Student: The target is an AraC family transcriptional regulator from Methylobacterium.

Target sequence: MSVRETVPILVETTDAVEQKHAFDYWRSTVLARVDATPLAPDVPFAAGRRLAITRHGAVLHTLSNPIGVERTALHVRRDGRDDIAIVLLLQGSGYVEQGNGGALLSAGDVTVHAMDQPFAIGSRDSYEEIRLQVPRAAFLSQVGSVQAFAGRRLRATPLSGLFATYLRSFSETIGGLSEAEAGIALEGVLHLLRALADGQGEKAGDDLSGDAVRALALAHIERRLHDPAFGPEALPAALRVSRSRLYAAFTGDEGVAAKIRDARLDRAYRRLRGGTRIASVMTSCGFTDAATFSRAFRRRFGVAPRDVLERRP

Starting minibinder: MDPNYLYVILEVRYKGSIRIYYPRIRKTPEAKKEKKEELKQMIKDNEGNEILVKMLKALLRFLDFIN

In silico complex, binder last:
């Protein structure tokens, strides 16, 4: 009792891992509760995070190259996690989808998601975030309904600036706090989050811009392209936008169907460069007919699929 | 670096200084369970070693978190 115990700090990083293995290391250790995909595979992957874990919750400060993650119903059943994540995006941009909620995120935005339901989250930019993992009971008692928050973007306001300052300070200082002090600080975060949410107004969501609709569509395509039955007709319902708004977001492009085809082919190209066998690449990217795949691939890249595989060193 | 291990930098504050440890933990679920039990026993066995007990408790909490 004479010595004040402080919260230990843990750091995880890809720095000591060989570059060609860095993403697979991060995926299989730090991101083990989700399916993870690099969203900028031509960029060398690096990531690190600093975390503090208490019985009242955990604080995680992460920097990473672009990643998309998906938590499936299978993941939820296997690990049984039901805690709530509160995320402040410090740098970069991203997206979140959970339940009926979805949003594009910019630096300064706050979002919430629950571990007991499937979600899709990611960033096409290198990003920096602070994330709190809090017990579900604490969130319910001090903030409110998980369903009202899931996948929701809380817009930047002067109060959100105070929230961000608090989180940055808390993340930086928690290693000097006791468990009890960290618990009190976490309660303060939840009070600010509730106040921030109350200040958003009844219907805080603006209509998504054309650029935002396009970005959400492309993210959804990336998650579904493996399914040969997935097509343009599924996007309006999935994104909760009208068919006309969806197609307007792709004005000046070849259209939504062409984007799906191109996304499939681009993924196929990347997997072939990674050494995956042609048959496996074809089926995992949503192609069911080898002749159709080969013709489309050749049309887009100017070479046959086997030529990409053979050029690998 | 062996991809079958979790590599962690652990910072523990003790009497105004920071001690840094580089634990390595085999990442299979079976190995994590065995490690948790080993850590619990080591905490009991080393009750008088304050800095070691802090380190062991931090690792145990980490293994619970990542499970």
């Amino acid at each position: 009792m004479s010595v004040r115990e402080t919260v230990p700090i843990l750091v995880e990083t890809t720095d000591a891992v060989e570059q060609k293995h860095a993403f697979d290391y991060w995926r299989s250790t730090v991101l083990a509760r989700v399916d993870a995909t690099p969203l900028a595979p031509d960029v060398p992957f690096a990531a690190g995070r600093r975390l503090a874990i208490t019985r009242h919750g955990a604080v995680l400060h992460t920097l990473s190259n672009p990643i998309g993650v998906e938590r499936t119903a299978l993941h939820v059943r296997r690990d049984g996690r039901d805690d709530i994540a509160i995320v402040l995006l410090l740098q970069g941009s991203g997206y979140v989808e959970q339940g009926n909620g979805g949003a594009l995120l910019s630096a300064g935005d706050v979002t919430v998601h629950a571990m007991d339901q499937p979600f899709a989250i990611g960033s096409r930019d290198s990003y920096e975030e602070i994330r709190l993992q809090v017990p579900r009971a604490a969130f319910l008692s001090q903030v409110g309904s998980v369903q009202a928050f899931a996948g929701r973007r809380l817009r930047a306001t002067p109060l959100s600036g105070l929230f961000a300052t608090y989180l940055r300070s808390f993340s930086e200082t928690i290693g000097g706090l006791s468990e009890a002090e960290a618990g009190i600080a976490l309660e303060g975060v939840l009070h600010l989050l509730r106040a921030l949410a109350d200040g958003q107004g009844e219907k805080a969501g603006d209509d998504l811009s054309g650029d935002a609709v396009r970005a959400l569509a492309l993210a959804h395509i990336e998650r579904r392209l493996h399914d040969p039955a997935f097509g343009p007709e599924a996007l309006p319902a999935a994104l909760r936008v009208s068919r006309s708004r969806l197609y307007a977001a792709f004005t000046g492009d070849e259209g939504v169907a062409a984007k799906i085809r191109d996304a499939r082919l681009d993924r196929a190209y990347r997997r072939l460069r990674g050494g995956t066998r042609i048959a496996s690449v074809m089926t995992s990217c949503g192609f069911t007919d080898a002749a159709t795949f080969s013709r489309a691939f050749r049309r887009r890249f100017g070479v046959a699929p086997r030529d990409v595989l053979e050029r690998r060193p | 670096m062996d991809p079958n291990y979790l590599y962690v930098i652990l910072e523990v504050r003790y009497k105004g200084s920071i001690r840094i440890y580089y634990p390595r933990i085999r990442k299979t679920p079976e190995a994590k369970k065995e490690k948790k039990e080993e850590l619990k026993q080591m905490i009991k066995d080393n009750e008088g070693n304050e800095i070691l007990v802090k380190m062991l408790k931090a690792l145990l909490r980490f293994l619970d978190f990542i499970n």

Tutor: All structures and binding outcomes here are computed predictions, not measurements.

Student: Binder E11, on strand 2, pairs its backbone with target I9. Would E11Q tighten or loosen the grip on the target?

Tutor: Tighten it, by prediction, so this becomes the baseline. Q11 keeps the backbone hydrogen bond and also rests against target I9, perhaps because a neutral amide suits that nonpolar neighbour better than a charge. Elsewhere, binder P3 meets target H21, and binder Y7 meets target A16.

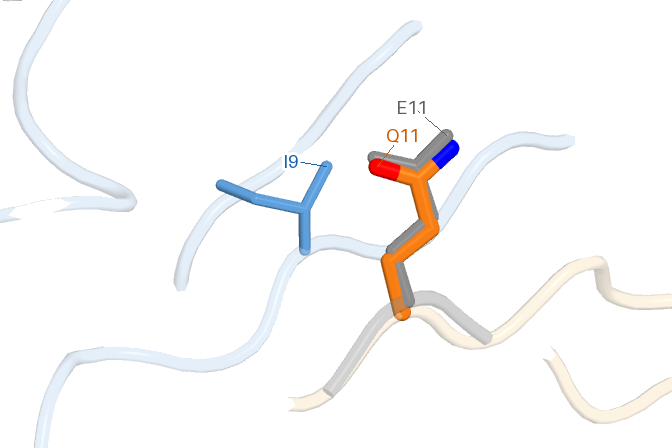
E11Q beside target I9, with the old side chain gray, the new one orange and target residues blue. Each close-up shows one of several predicted models, with close polar atoms joined by dashes; some don't hold up in repeat predictions, and the text doesn't count them.

Student: Binder V8, in a loop, touches target L10. Does V8I weaken or strengthen binding?

Tutor: Neither; predicted binding is about steady. Isoleucine touches the same leucine, so its extra carbon apparently adds little. The baseline keeps valine.

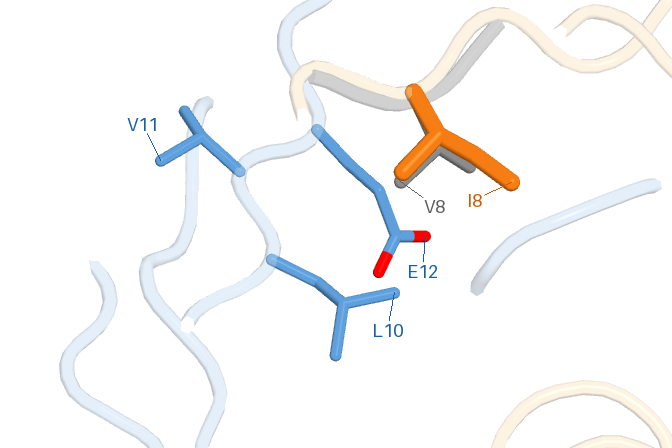
V8I with target L10, V11 and E12.

Student: Binder loop residue I9 shares a backbone hydrogen bond with target V11, while D64 on helix 2 grazes target R33. Does I9Y+D64E hurt binding?

Tutor: Yes, it hurts predicted binding badly, and neither replacement is kept. No reliable bound arrangement emerges. Tyrosine may be too bulky there, but this variant cannot separate the two effects.

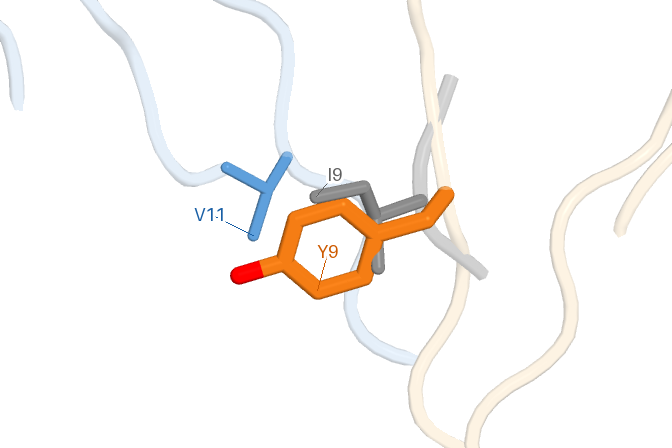
I9Y with target V11.

Student: Binder R61, on helix 2, contacts target I53 and T54, hydrogen-bonds to the I53 backbone and forms a salt bridge with E179. What is the expected outcome of R61L?

Tutor: Probably greatly diminished binding, so R61 stays. The binder's placement becomes uncertain, plausibly because leucine supplies neither the positive charge nor the side-chain hydrogen bond.

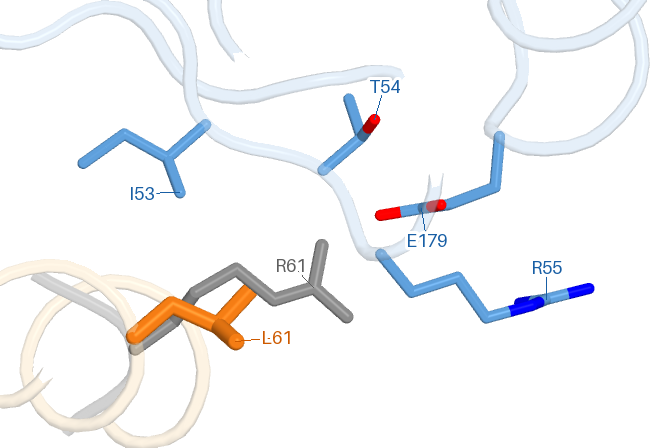
R61L with target I53, T54, R55 and E179.

Student: Binder I66, on helix 2, only brushes target R33. Is binding diminished in the I66W variant?

Tutor: Yes, predicted binding is diminished, and the baseline stands. W66 reaches target R49 and L51, and its backbone hydrogen-bonds to R33, while binder P3 loses target H21. The local gains don't explain the decline, though accommodating the large ring might disturb the fit elsewhere.

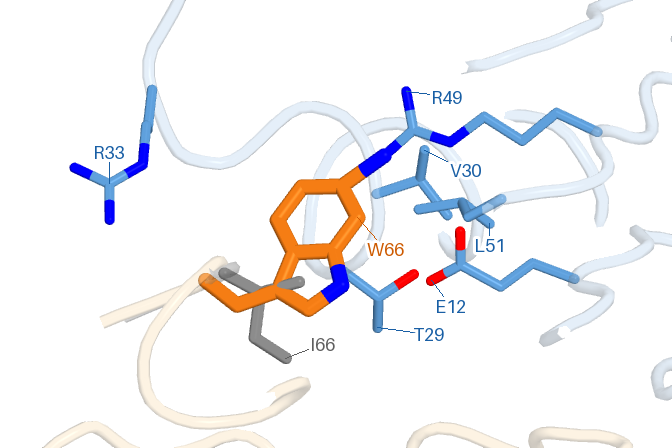
I66W with target residues including R33, R49 and L51.

Student: Binder Q11 has both backbone pairing and packing with target I9. Would Q11T tighten or loosen the grip?

Tutor: Loosen it sharply, the prediction says, so glutamine remains. There is no dependable complex to inspect. Threonine generally suits strands, but its short, branched side chain may fit this site less well than the longer glutamine or glutamate.

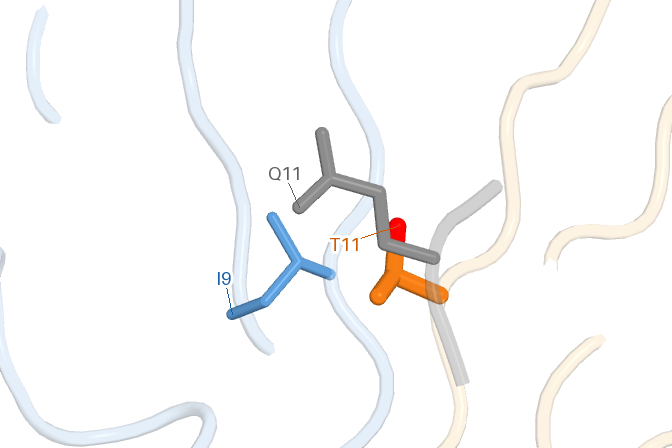
Q11T with target I9.

Student: Back at binder I9, which pairs with the backbone of target V11, does I9L weaken or strengthen binding?

Tutor: It weakens modelled binding, so isoleucine is retained. Leucine preserves the hydrogen bond and lies against V11, leaving no obvious explanation in the contacts. Isoleucine's branching near the backbone may favor an extended shape, and both leucine and tyrosine lack that feature.

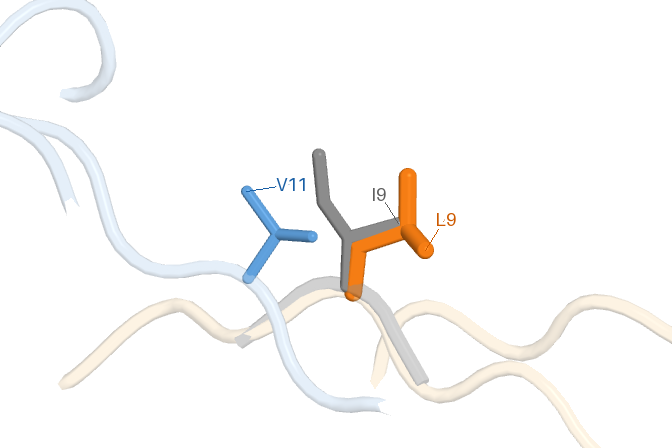
I9L with target V11.

Student: Binder F65, on helix 2, nestles among target I53, A58, L60 and Q133, with its backbone hydrogen-bonded to R33 and R81. Does F65Y hurt binding?

Tutor: Yes, it is predicted to hurt, and F65 stays. Tyrosine holds the other contacts but loses Q133. Its hydroxyl gains no hydrogen bond, which is probably costly in this largely nonpolar pocket.

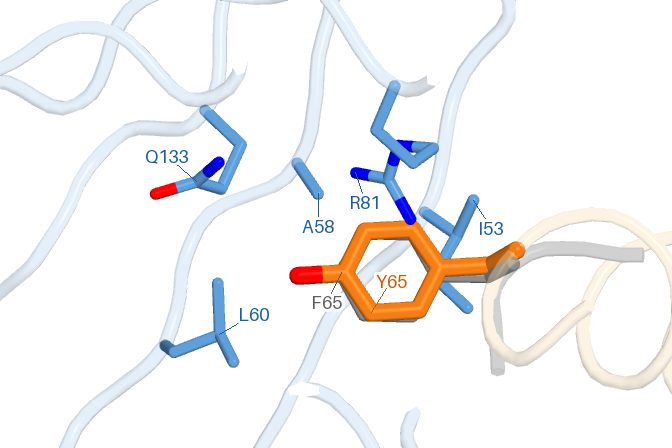
F65Y with target I53, A58, L60, R81 and Q133.

Student: Binder F62, on the same helix, lies against target L10, E12, L51 and I53. What is the expected outcome of F62Y?

Tutor: Probably much improved binding, making this the baseline. Y62 gives up L51 but keeps the other contacts and hydrogen-bonds to target E12. Here the added hydroxyl has a partner, which likely explains the contrast with position 65.

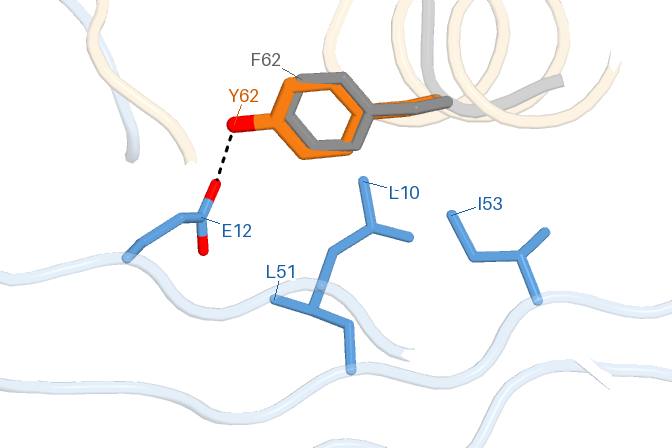
F62Y with target L10, E12, L51 and I53.

Student: Binder K54, also on helix 2, touches target E5, and F65's pocket now includes target L51. Is binding diminished in the K54E+F65R variant?

Tutor: Yes, severely diminished in the prediction, so both are dropped. No trustworthy pose is found. Glutamate could repel target E5, and arginine would put a charge among nonpolar side chains; either or both could be responsible.

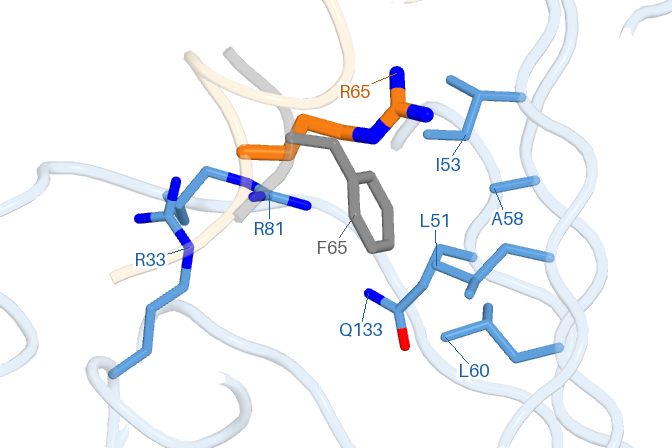
F65R laid onto the earlier design's pose, with target residues including L51, I53, A58 and L60.

Student: The binder's L10, on strand 2, sits against the target's L10. Would L10S tighten or loosen the grip?

Tutor: It is expected to loosen it greatly, so the baseline is unchanged. The binder has no convincing placement. Small, polar serine presumably cannot replace the hydrophobic contact, and it might also destabilize the strand.

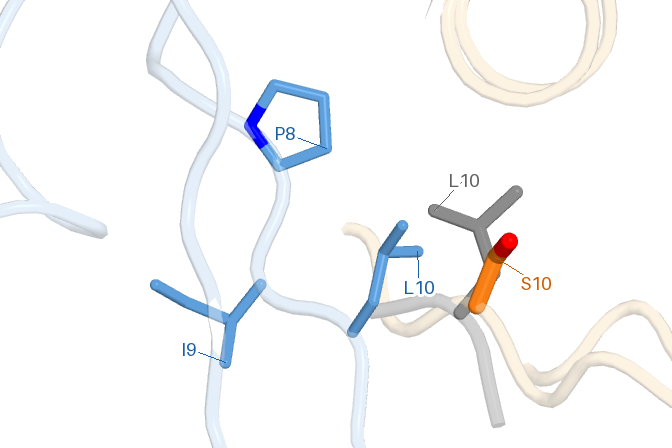
Binder L10S with target P8, I9 and L10.

Student: Binder R61 still engages target I53, T54 and E179. Does R61W weaken or strengthen binding?

Tutor: It weakens computed binding by a wide margin, so arginine stays. Tryptophan touches E179, but the salt bridge and the contacts with I53 and T54 disappear. Together with R61L, this suggests that bulk cannot substitute for arginine's charge and flexible, hydrogen-bonding reach.

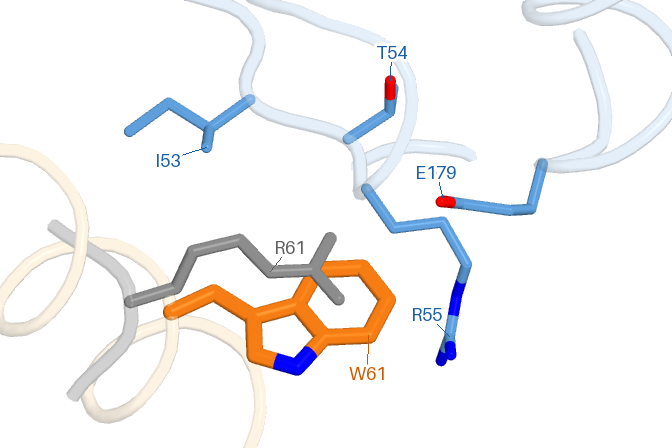
R61W with target I53, T54, R55 and E179.

Student: Binder R13, on strand 2, touches target T6, and the backbone of the binder's terminal N67 hydrogen-bonds to target R33. Does R13W+N67S hurt binding?

Tutor: No, it helps predicted binding, and both join the baseline. The pose shifts: W13 pairs its backbone with target I9 and lies against target I9 and V11, while S67 keeps the R33 bond. Binder M1 gains target H21 and Y25, and binder I9 gains A16. Binder P3 loses H21, and Y7 loses A16 and its hydrogen bond to Y25. Tryptophan plausibly suits the nonpolar target strand, but neither replacement can be credited alone.

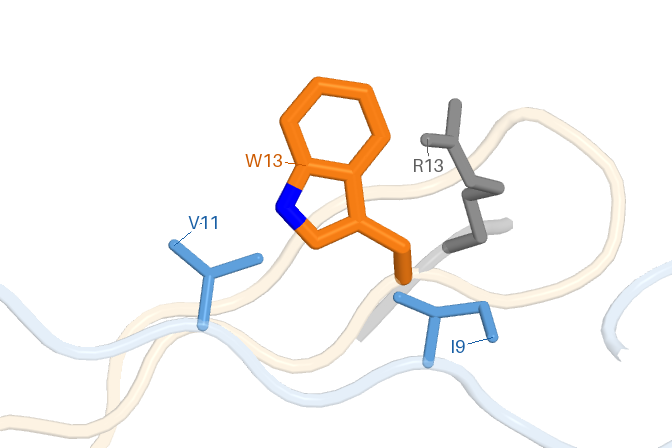
R13W with target I9 and V11, the old binder laid onto the new pose.

Student: Binder loop residue M1 contacts target H21, D24 and Y25, while Y62 touches target L10 and hydrogen-bonds to E12. What is the expected outcome of M1T+Y62R?

Tutor: Probably far weaker binding, so neither is adopted. The complex is too uncertain to assign contacts. Threonine may lack methionine's reach, and arginine, though it could attract E12, may not reproduce the ring's fit. Their separate effects are unknown.

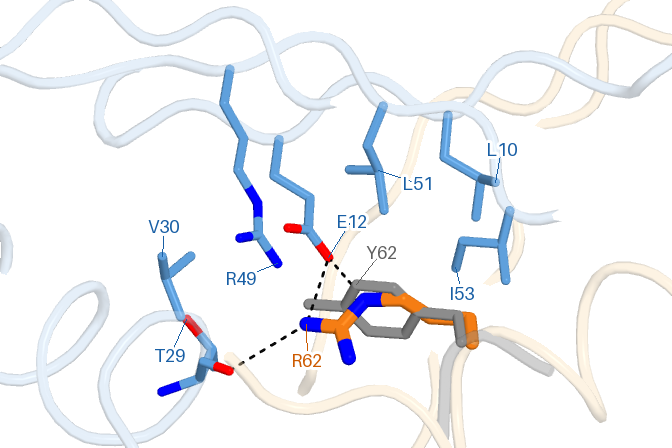
Y62R with target residues including L10 and E12.

Student: Which variant ranks highest overall?

Tutor: The one carrying E11Q+R13W+F62Y+N67S, which has a confidently modelled interface and is predicted to bind far better than the start.

Its sequence: MDPNYLYVILQVWYKGSIRIYYPRIRKTPEAKKEKKEELKQMIKDNEGNEILVKMLKALLRYLDFIS

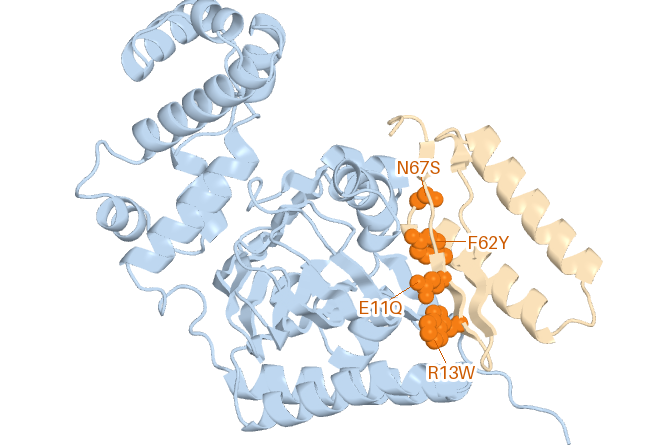
The whole final complex, with the target pale blue, the binder pale orange and side chains that differ from the start as orange spheres.

Student: What does this target want from a binder?

Tutor: The predictions favor backbone pairing along the target's strand, supported by nonpolar packing. In the final pose, binder Q11 pairs with target V11, and W13 with target I9. They favor isoleucine at binder position 9, leucine at 10 and glutamine at 11, with tryptophan at 13 supported only alongside S67. Position 8 accepts valine or isoleucine.

On helix 2, they favor arginine at 61 for target E179 and the I53 backbone, tyrosine at 62 for target E12, and phenylalanine at 65 for the pocket around target I53, A58 and L60. They disfavor serine at 10, threonine at 11, hydrophobic replacements at 61, added polarity at 65 and tryptophan at 66.